The binding site on this transcriptional regulator from Thiotrichaceae poses a problem of mixed chemistry. Nonpolar and charged side chains sit close together on a helix and a nearby strand, so a binder that covers one kind must also accommodate the other. The binder here is an antibody Fv.

Target sequence: MRTLTISLMDSQSAMRDMRQSAIRAWKTGEYQDEALTYATPAQLFKVFTLERWEIIACLQQQAKPISLLELSRLLGVSTQHLQEDLDVLLAEGVVERNANGISTPYAAIHTDFTLKKAA

Starting design: VH: QVQLQQSGAEVKKPGESLKISCKGSGYTFTEYLIGWVRQMPGKGLEWMGIIYPEDSDARYSPSFQGQVTISADKSISTAYMQWSSLKASDTAMYYCARTLLEVWIGNLFRLSLAFDIWGQGTMVTVSS VL: DIQMTQSPSTLSASVGDRVTITCRASQSIYKNLAWYQQKPGKAPKLLIYQATNLESGVPSRFSGSESGTEFTLTISSLQPDDFATYYCQQEYKEPLTFGQGTKLEIK

Every structure is predicted, and every statement about binding is inferred from those structures rather than measured. Binder residues carry H: for the heavy chain or L: for the light chain, and target residues have no prefix. Numbering is sequential along each chain and follows no antibody scheme. Each design is built from and compared with the working design, the best so far, and substitutions carry forward only when they improve on it.

H:R110S + L:K31E leaves predicted binding about the same. In CDR-H3, H:R110 forms a salt bridge with E34 but also lies near the like charge of R2, whereas serine makes no lasting contact. Losing an attraction and a repulsion together may roughly balance, although the pose also shifts. Neither residue at L:31 steadily engages the target.

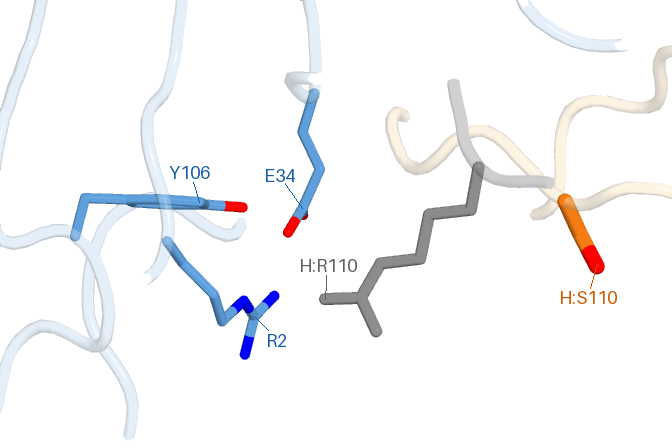
H:R110S near R2, E34 and Y106, with the old side chain in gray, the new one in orange and target residues in blue. Dashes in these pictures mark polar contacts in a single prediction; a bond that most other predictions lack is treated as absent in the text.

H:L101Y + H:R110Y is predicted to bind worse. H:L101 originally rests against R19, A22 and I23 on the helix, and H:R110 against E34. The variant cannot be placed on the target with confidence, so its contacts offer no explanation and neither tyrosine can be singled out.

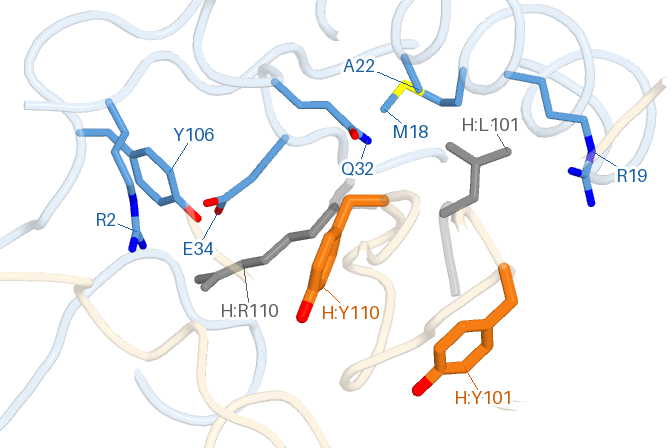
H:L101Y + H:R110Y with target residues including R2, R19, A22 and E34.

H:R110M comes out level in the prediction. Methionine still lies against E34, with neither the salt bridge nor the repulsion from R2. As with serine, the result suggests that a positive charge here brings little net benefit.

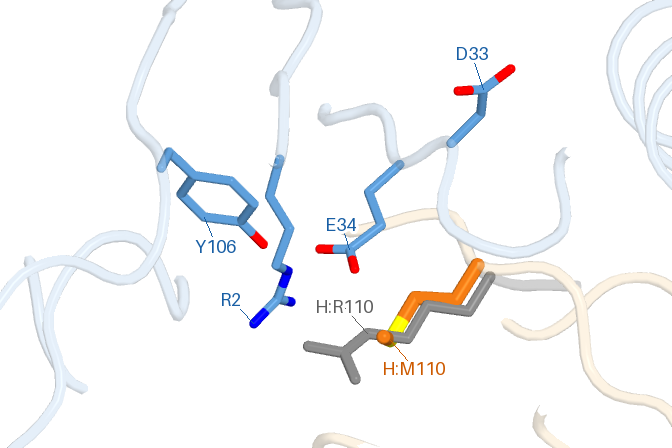
H:R110M beside R2, D33, E34 and Y106.

H:L108T makes no clear difference to predicted binding. Leucine contacts L36 on the target strand, and threonine keeps that contact while also reaching Y38. This smaller, branched side chain appears to be an adequate replacement.

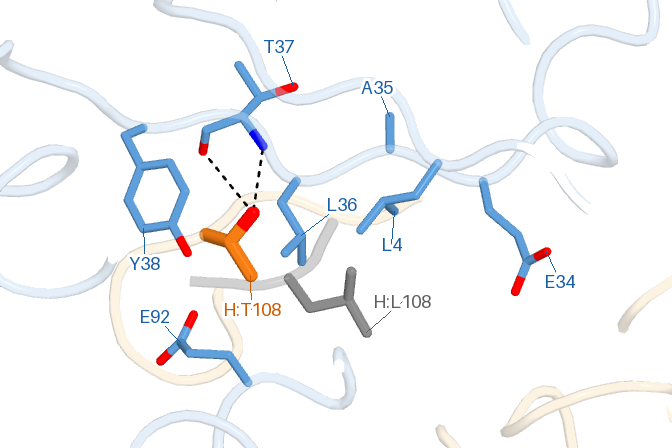
H:L108T with L36, T37, Y38 and E92.

H:E102M is predicted to strengthen binding and becomes the working design. The CDR-H3 glutamate lies against M18 and R19 without forming a salt bridge. Methionine keeps both neighbours and adds M15, probably suiting this largely nonpolar patch better than a carboxylate that is costly to remove from water. Nearby, H:W104 gains contact with M15 and a hydrogen bond to T37, while H:Y32 and H:L101 lose touch with R19.

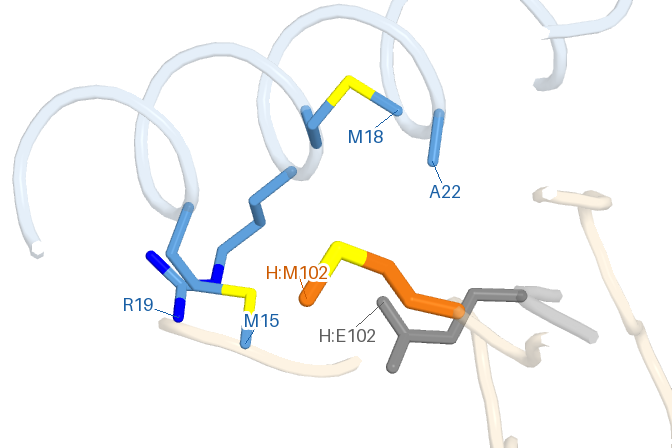
H:E102M among M15, M18, R19 and A22.

With L:E94D, predicted binding is essentially unchanged. Both acids hydrogen-bond to W26 from CDR-L3, so the shorter side chain still reaches its partner. Elsewhere, the heavy chain gains some packing and loses some hydrogen bonding.

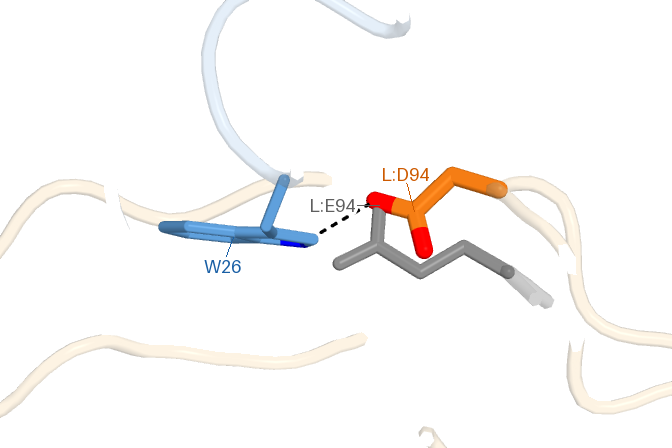
L:E94D next to W26.

H:F109N is predicted to weaken binding. Asparagine preserves the backbone hydrogen bond with A35 and the contact with M18, but gives up the packing of phenylalanine against A35. The hydrogen bond from H:W104 to T37 also disappears. Backbone pairing does not depend on a particular side chain, so the cost plausibly comes from removing a large nonpolar group between helix and strand.

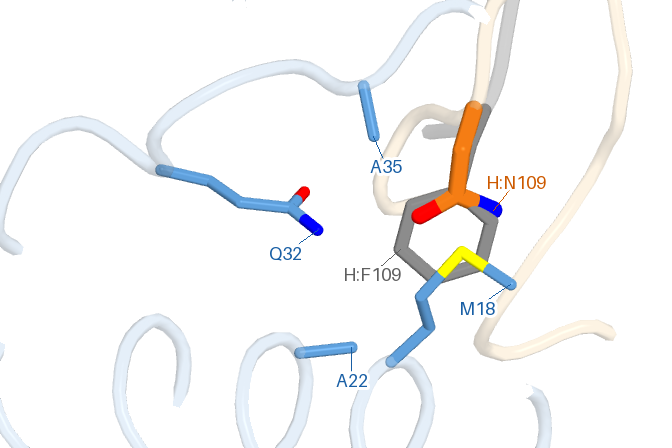
H:F109N with M18, A22, Q32 and A35.

L:Y30M neither gains nor loses ground in the prediction. The CDR-L1 tyrosine only grazes R2, and methionine settles against Y31 instead, apparently an even exchange.

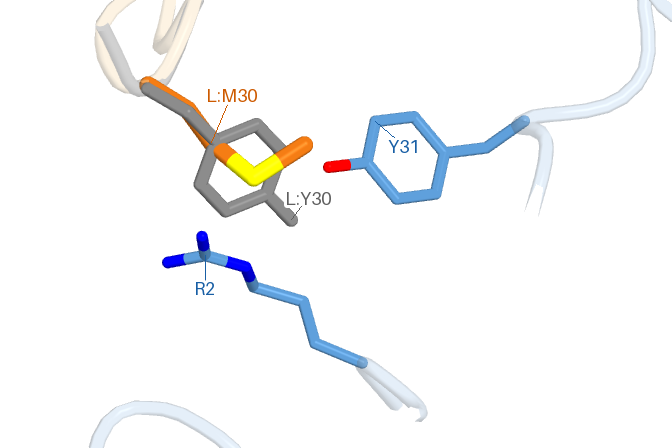
L:Y30M near R2 and Y31, with the earlier binder superimposed on the new pose.

H:I50T + H:L111M comes out ahead in the prediction, and both substitutions enter the working design. In CDR-H2, threonine maintains the contact that isoleucine makes with W26. In CDR-H3, leucine touches A25 and W26, while the longer, more flexible methionine also reaches A22 and Q32. Broader coverage or a better fit beside W26 could account for the gain, but the paired change does not separate them.

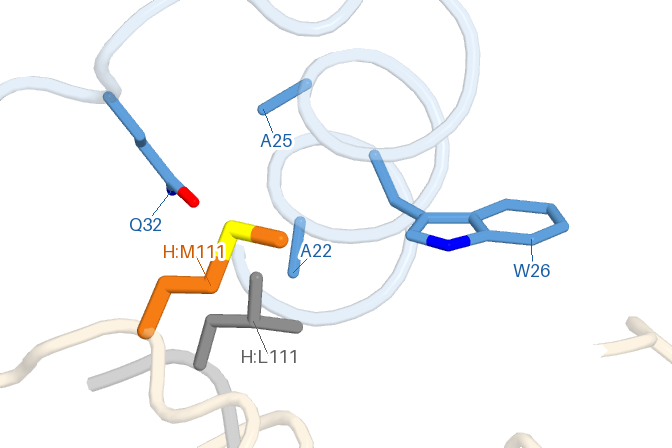
H:L111M against A22, A25, W26 and Q32.

L:Y30H is predicted to bind about as well as the working design. Tyrosine now contacts both R2 and Y31, and histidine retains only R2. Together with the methionine variant, this suggests a tolerant position.

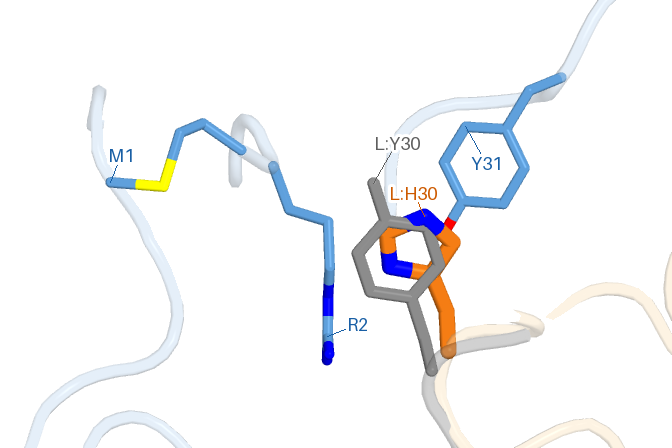
L:Y30H beside M1, R2 and Y31.

H:W104M is predicted to bind better and is carried forward. Tryptophan lies against M15 and M18, whereas methionine only brushes S11 and M15, so the local contacts do not explain the gain. Removing the bulky ring may let the rest of the interface settle: H:Y32 and H:L101 regain contact with R19, and H:D57 shifts its packing from K27 to W26.

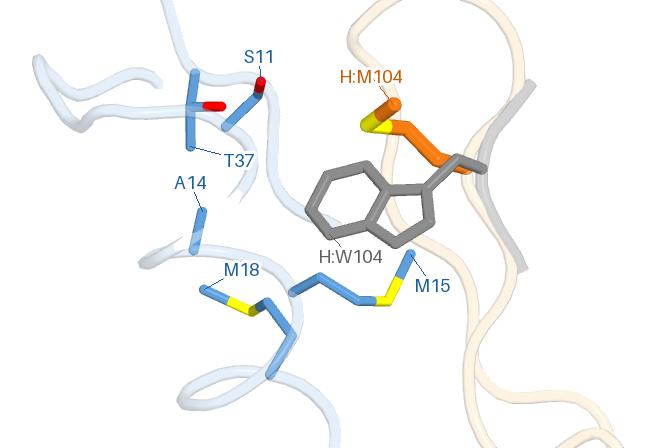
H:W104M with S11, A14, M15, M18 and T37.

H:T50L comes out behind in the prediction. Both residues touch W26, but with leucine present, L:E94 no longer packs against that tryptophan and H:M111 loses A25. The larger side chain may disturb the arrangement around W26, a reading consistent with the earlier gain from the design that replaces isoleucine with threonine.

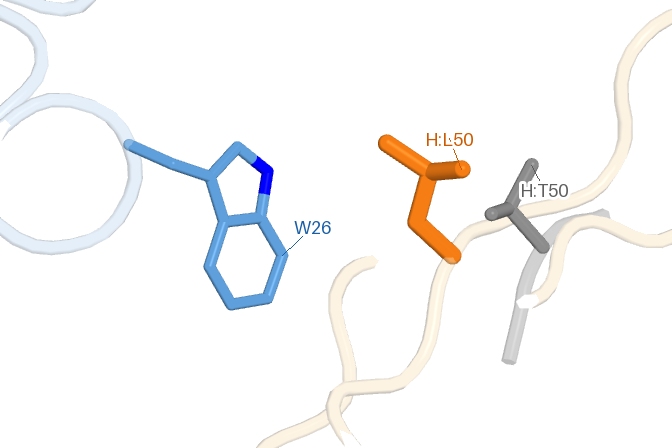
H:T50L next to W26.

H:L108R + H:M111F is predicted to bind far worse. Arginine keeps the contact of leucine with L36 and adds a salt bridge to E34, along with hydrogen bonds to Y106 and the E92 backbone. Phenylalanine retains A22 and W26 but exchanges A25 and Q32 for Y31. The new polar contacts may not repay the cost of desolvating arginine, or the rigid ring may fit poorly; neither substitution is tested alone.

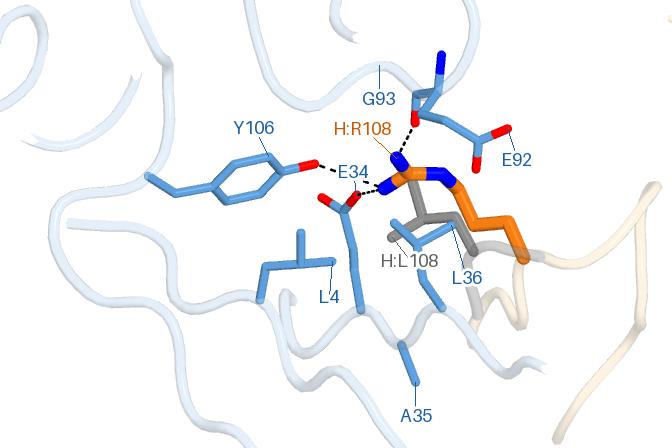
H:L108R among E34, L36, E92 and Y106.

H:L33I + H:L108S falls far behind in the prediction. Isoleucine in CDR-H1 touches W26 as leucine does, and serine contacts T37 and Y38 in addition to L36. However, the adjacent H:F109 switches its backbone hydrogen bond from A35 to T37 and loses its packing against A14 and A35. The loop appears to slip along the strand, which could explain the loss, though either substitution may contribute.

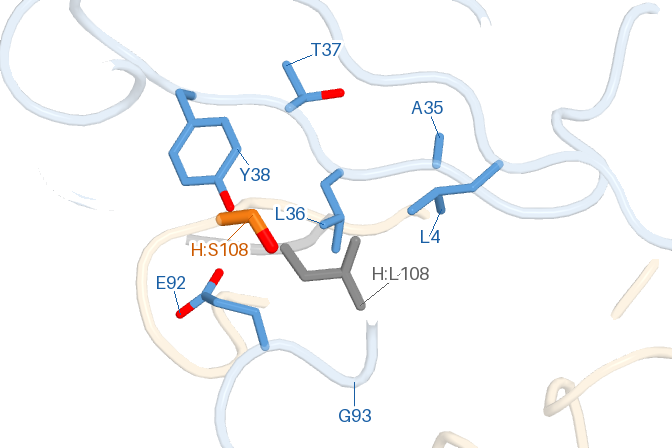
H:L108S with A35, L36, T37 and Y38.

For H:Y32L + H:Y52K, the prediction shows little change. Leucine stays against R19 but cannot make the hydrogen bond of tyrosine. Lysine preserves the contacts of H:Y52 with I23, W26 and K27, presumably through its long aliphatic stem, although it brings a like charge near K27 and H:D57 loses its salt bridge there. The contacts do not show why these apparent costs are tolerated.

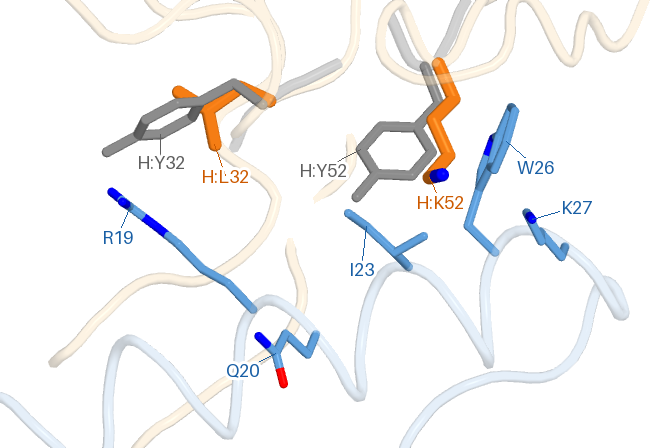
H:Y32L + H:Y52K beside R19, I23, W26 and K27.

H:Y32D + H:L108S is predicted to weaken binding greatly. Aspartate replaces the hydrogen bond and packing of tyrosine with a salt bridge to R19, while H:E31 loses its own bridge to that arginine. Serine only skims E34, A35, L36 and E92, where leucine rests against L36. Both designs containing H:L108S fare much worse, which casts suspicion on serine without isolating its effect.

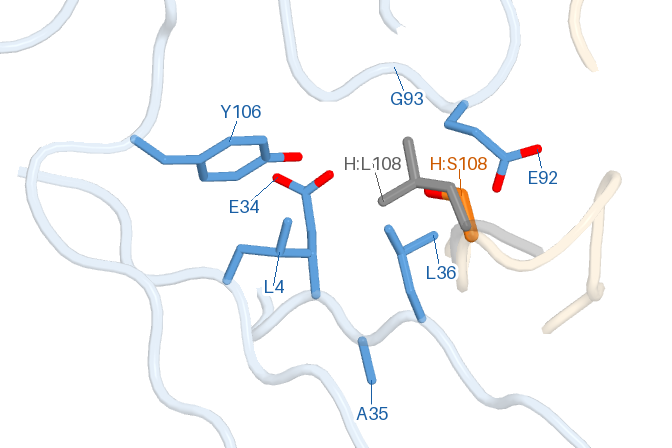
H:L108S near E34, A35, L36 and E92.

H:E31K + H:D57Q is predicted to bind better and becomes the working design. Lysine trades the salt bridge of glutamate with R19 for a backbone hydrogen bond to the same residue. Glutamine lies against K27, giving up the salt bridge of aspartate and its contact with W26. Elsewhere, L:K31 gains contact with E96. The contacts do not readily explain the improvement, and neither substitution can take sole credit. The acids may simply be dispensable, since H:D55 still pairs with K27 and other residues still cover R19.

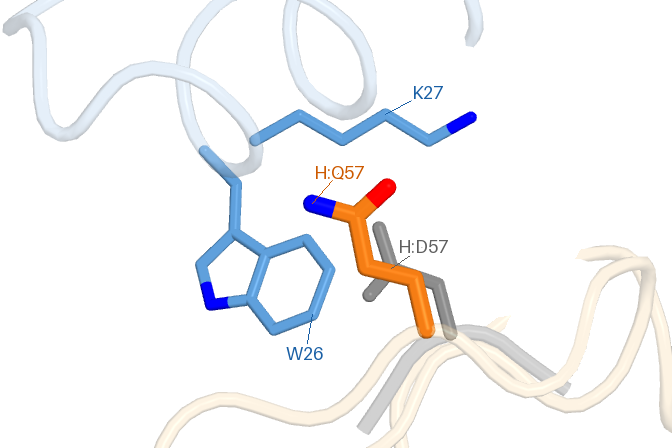
H:D57Q beside W26 and K27.

The best design overall carries H:E31K + H:I50T + H:D57Q + H:E102M + H:W104M + H:L111M. It is predicted to bind far better than the starting design, and its interface is modelled with confidence.

Final design: VH: QVQLQQSGAEVKKPGESLKISCKGSGYTFTKYLIGWVRQMPGKGLEWMGTIYPEDSQARYSPSFQGQVTISADKSISTAYMQWSSLKASDTAMYYCARTLLMVMIGNLFRMSLAFDIWGQGTMVTVSS VL: DIQMTQSPSTLSASVGDRVTITCRASQSIYKNLAWYQQKPGKAPKLLIYQATNLESGVPSRFSGSESGTEFTLTISSLQPDDFATYYCQQEYKEPLTFGQGTKLEIK

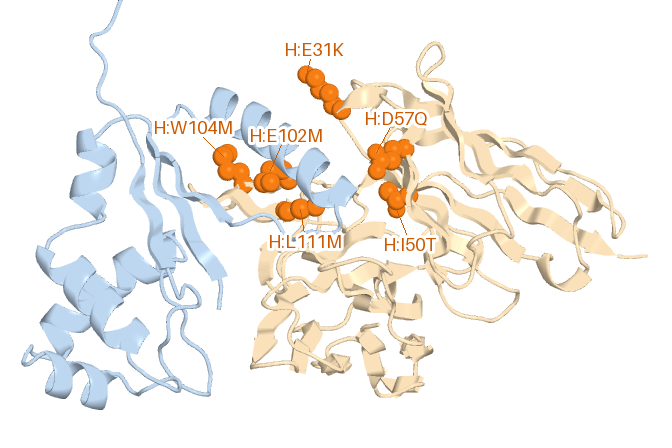
The whole final complex, with the target in pale blue, the binder in pale orange and side chains that differ from the start as orange spheres.

On the target helix, the predictions favor nonpolar coverage by side chains of moderate bulk. H:L101 and H:M102 cover the face from M15 to I23, and single substitutions support methionine over glutamate at H:102 and over tryptophan at H:104. W26 is surrounded by H:L33, H:T50, H:Y52, H:R59 and H:M111, with a hydrogen bond to an acid at L:94. The preferred combination here is a small threonine at H:50 and a flexible methionine at H:111.

Along the strand, the predictions favor keeping the backbone pairing of H:N107 with T37 and H:F109 with A35, supported by a large nonpolar side chain at H:109 and leucine or threonine at H:108. They disfavor asparagine at H:109 and leucine at H:50. Serine or arginine at H:108, phenylalanine at H:111 and tyrosines at H:101 and H:110 also warrant caution, as do H:L33I and H:Y32D, although that evidence comes only from paired substitutions. L:30 tolerates methionine or histidine, and H:110 can do without its charge. Salt bridges alone are a poor guide at this site: the designs that add one come out behind in the prediction, while several that give them up come out level or ahead.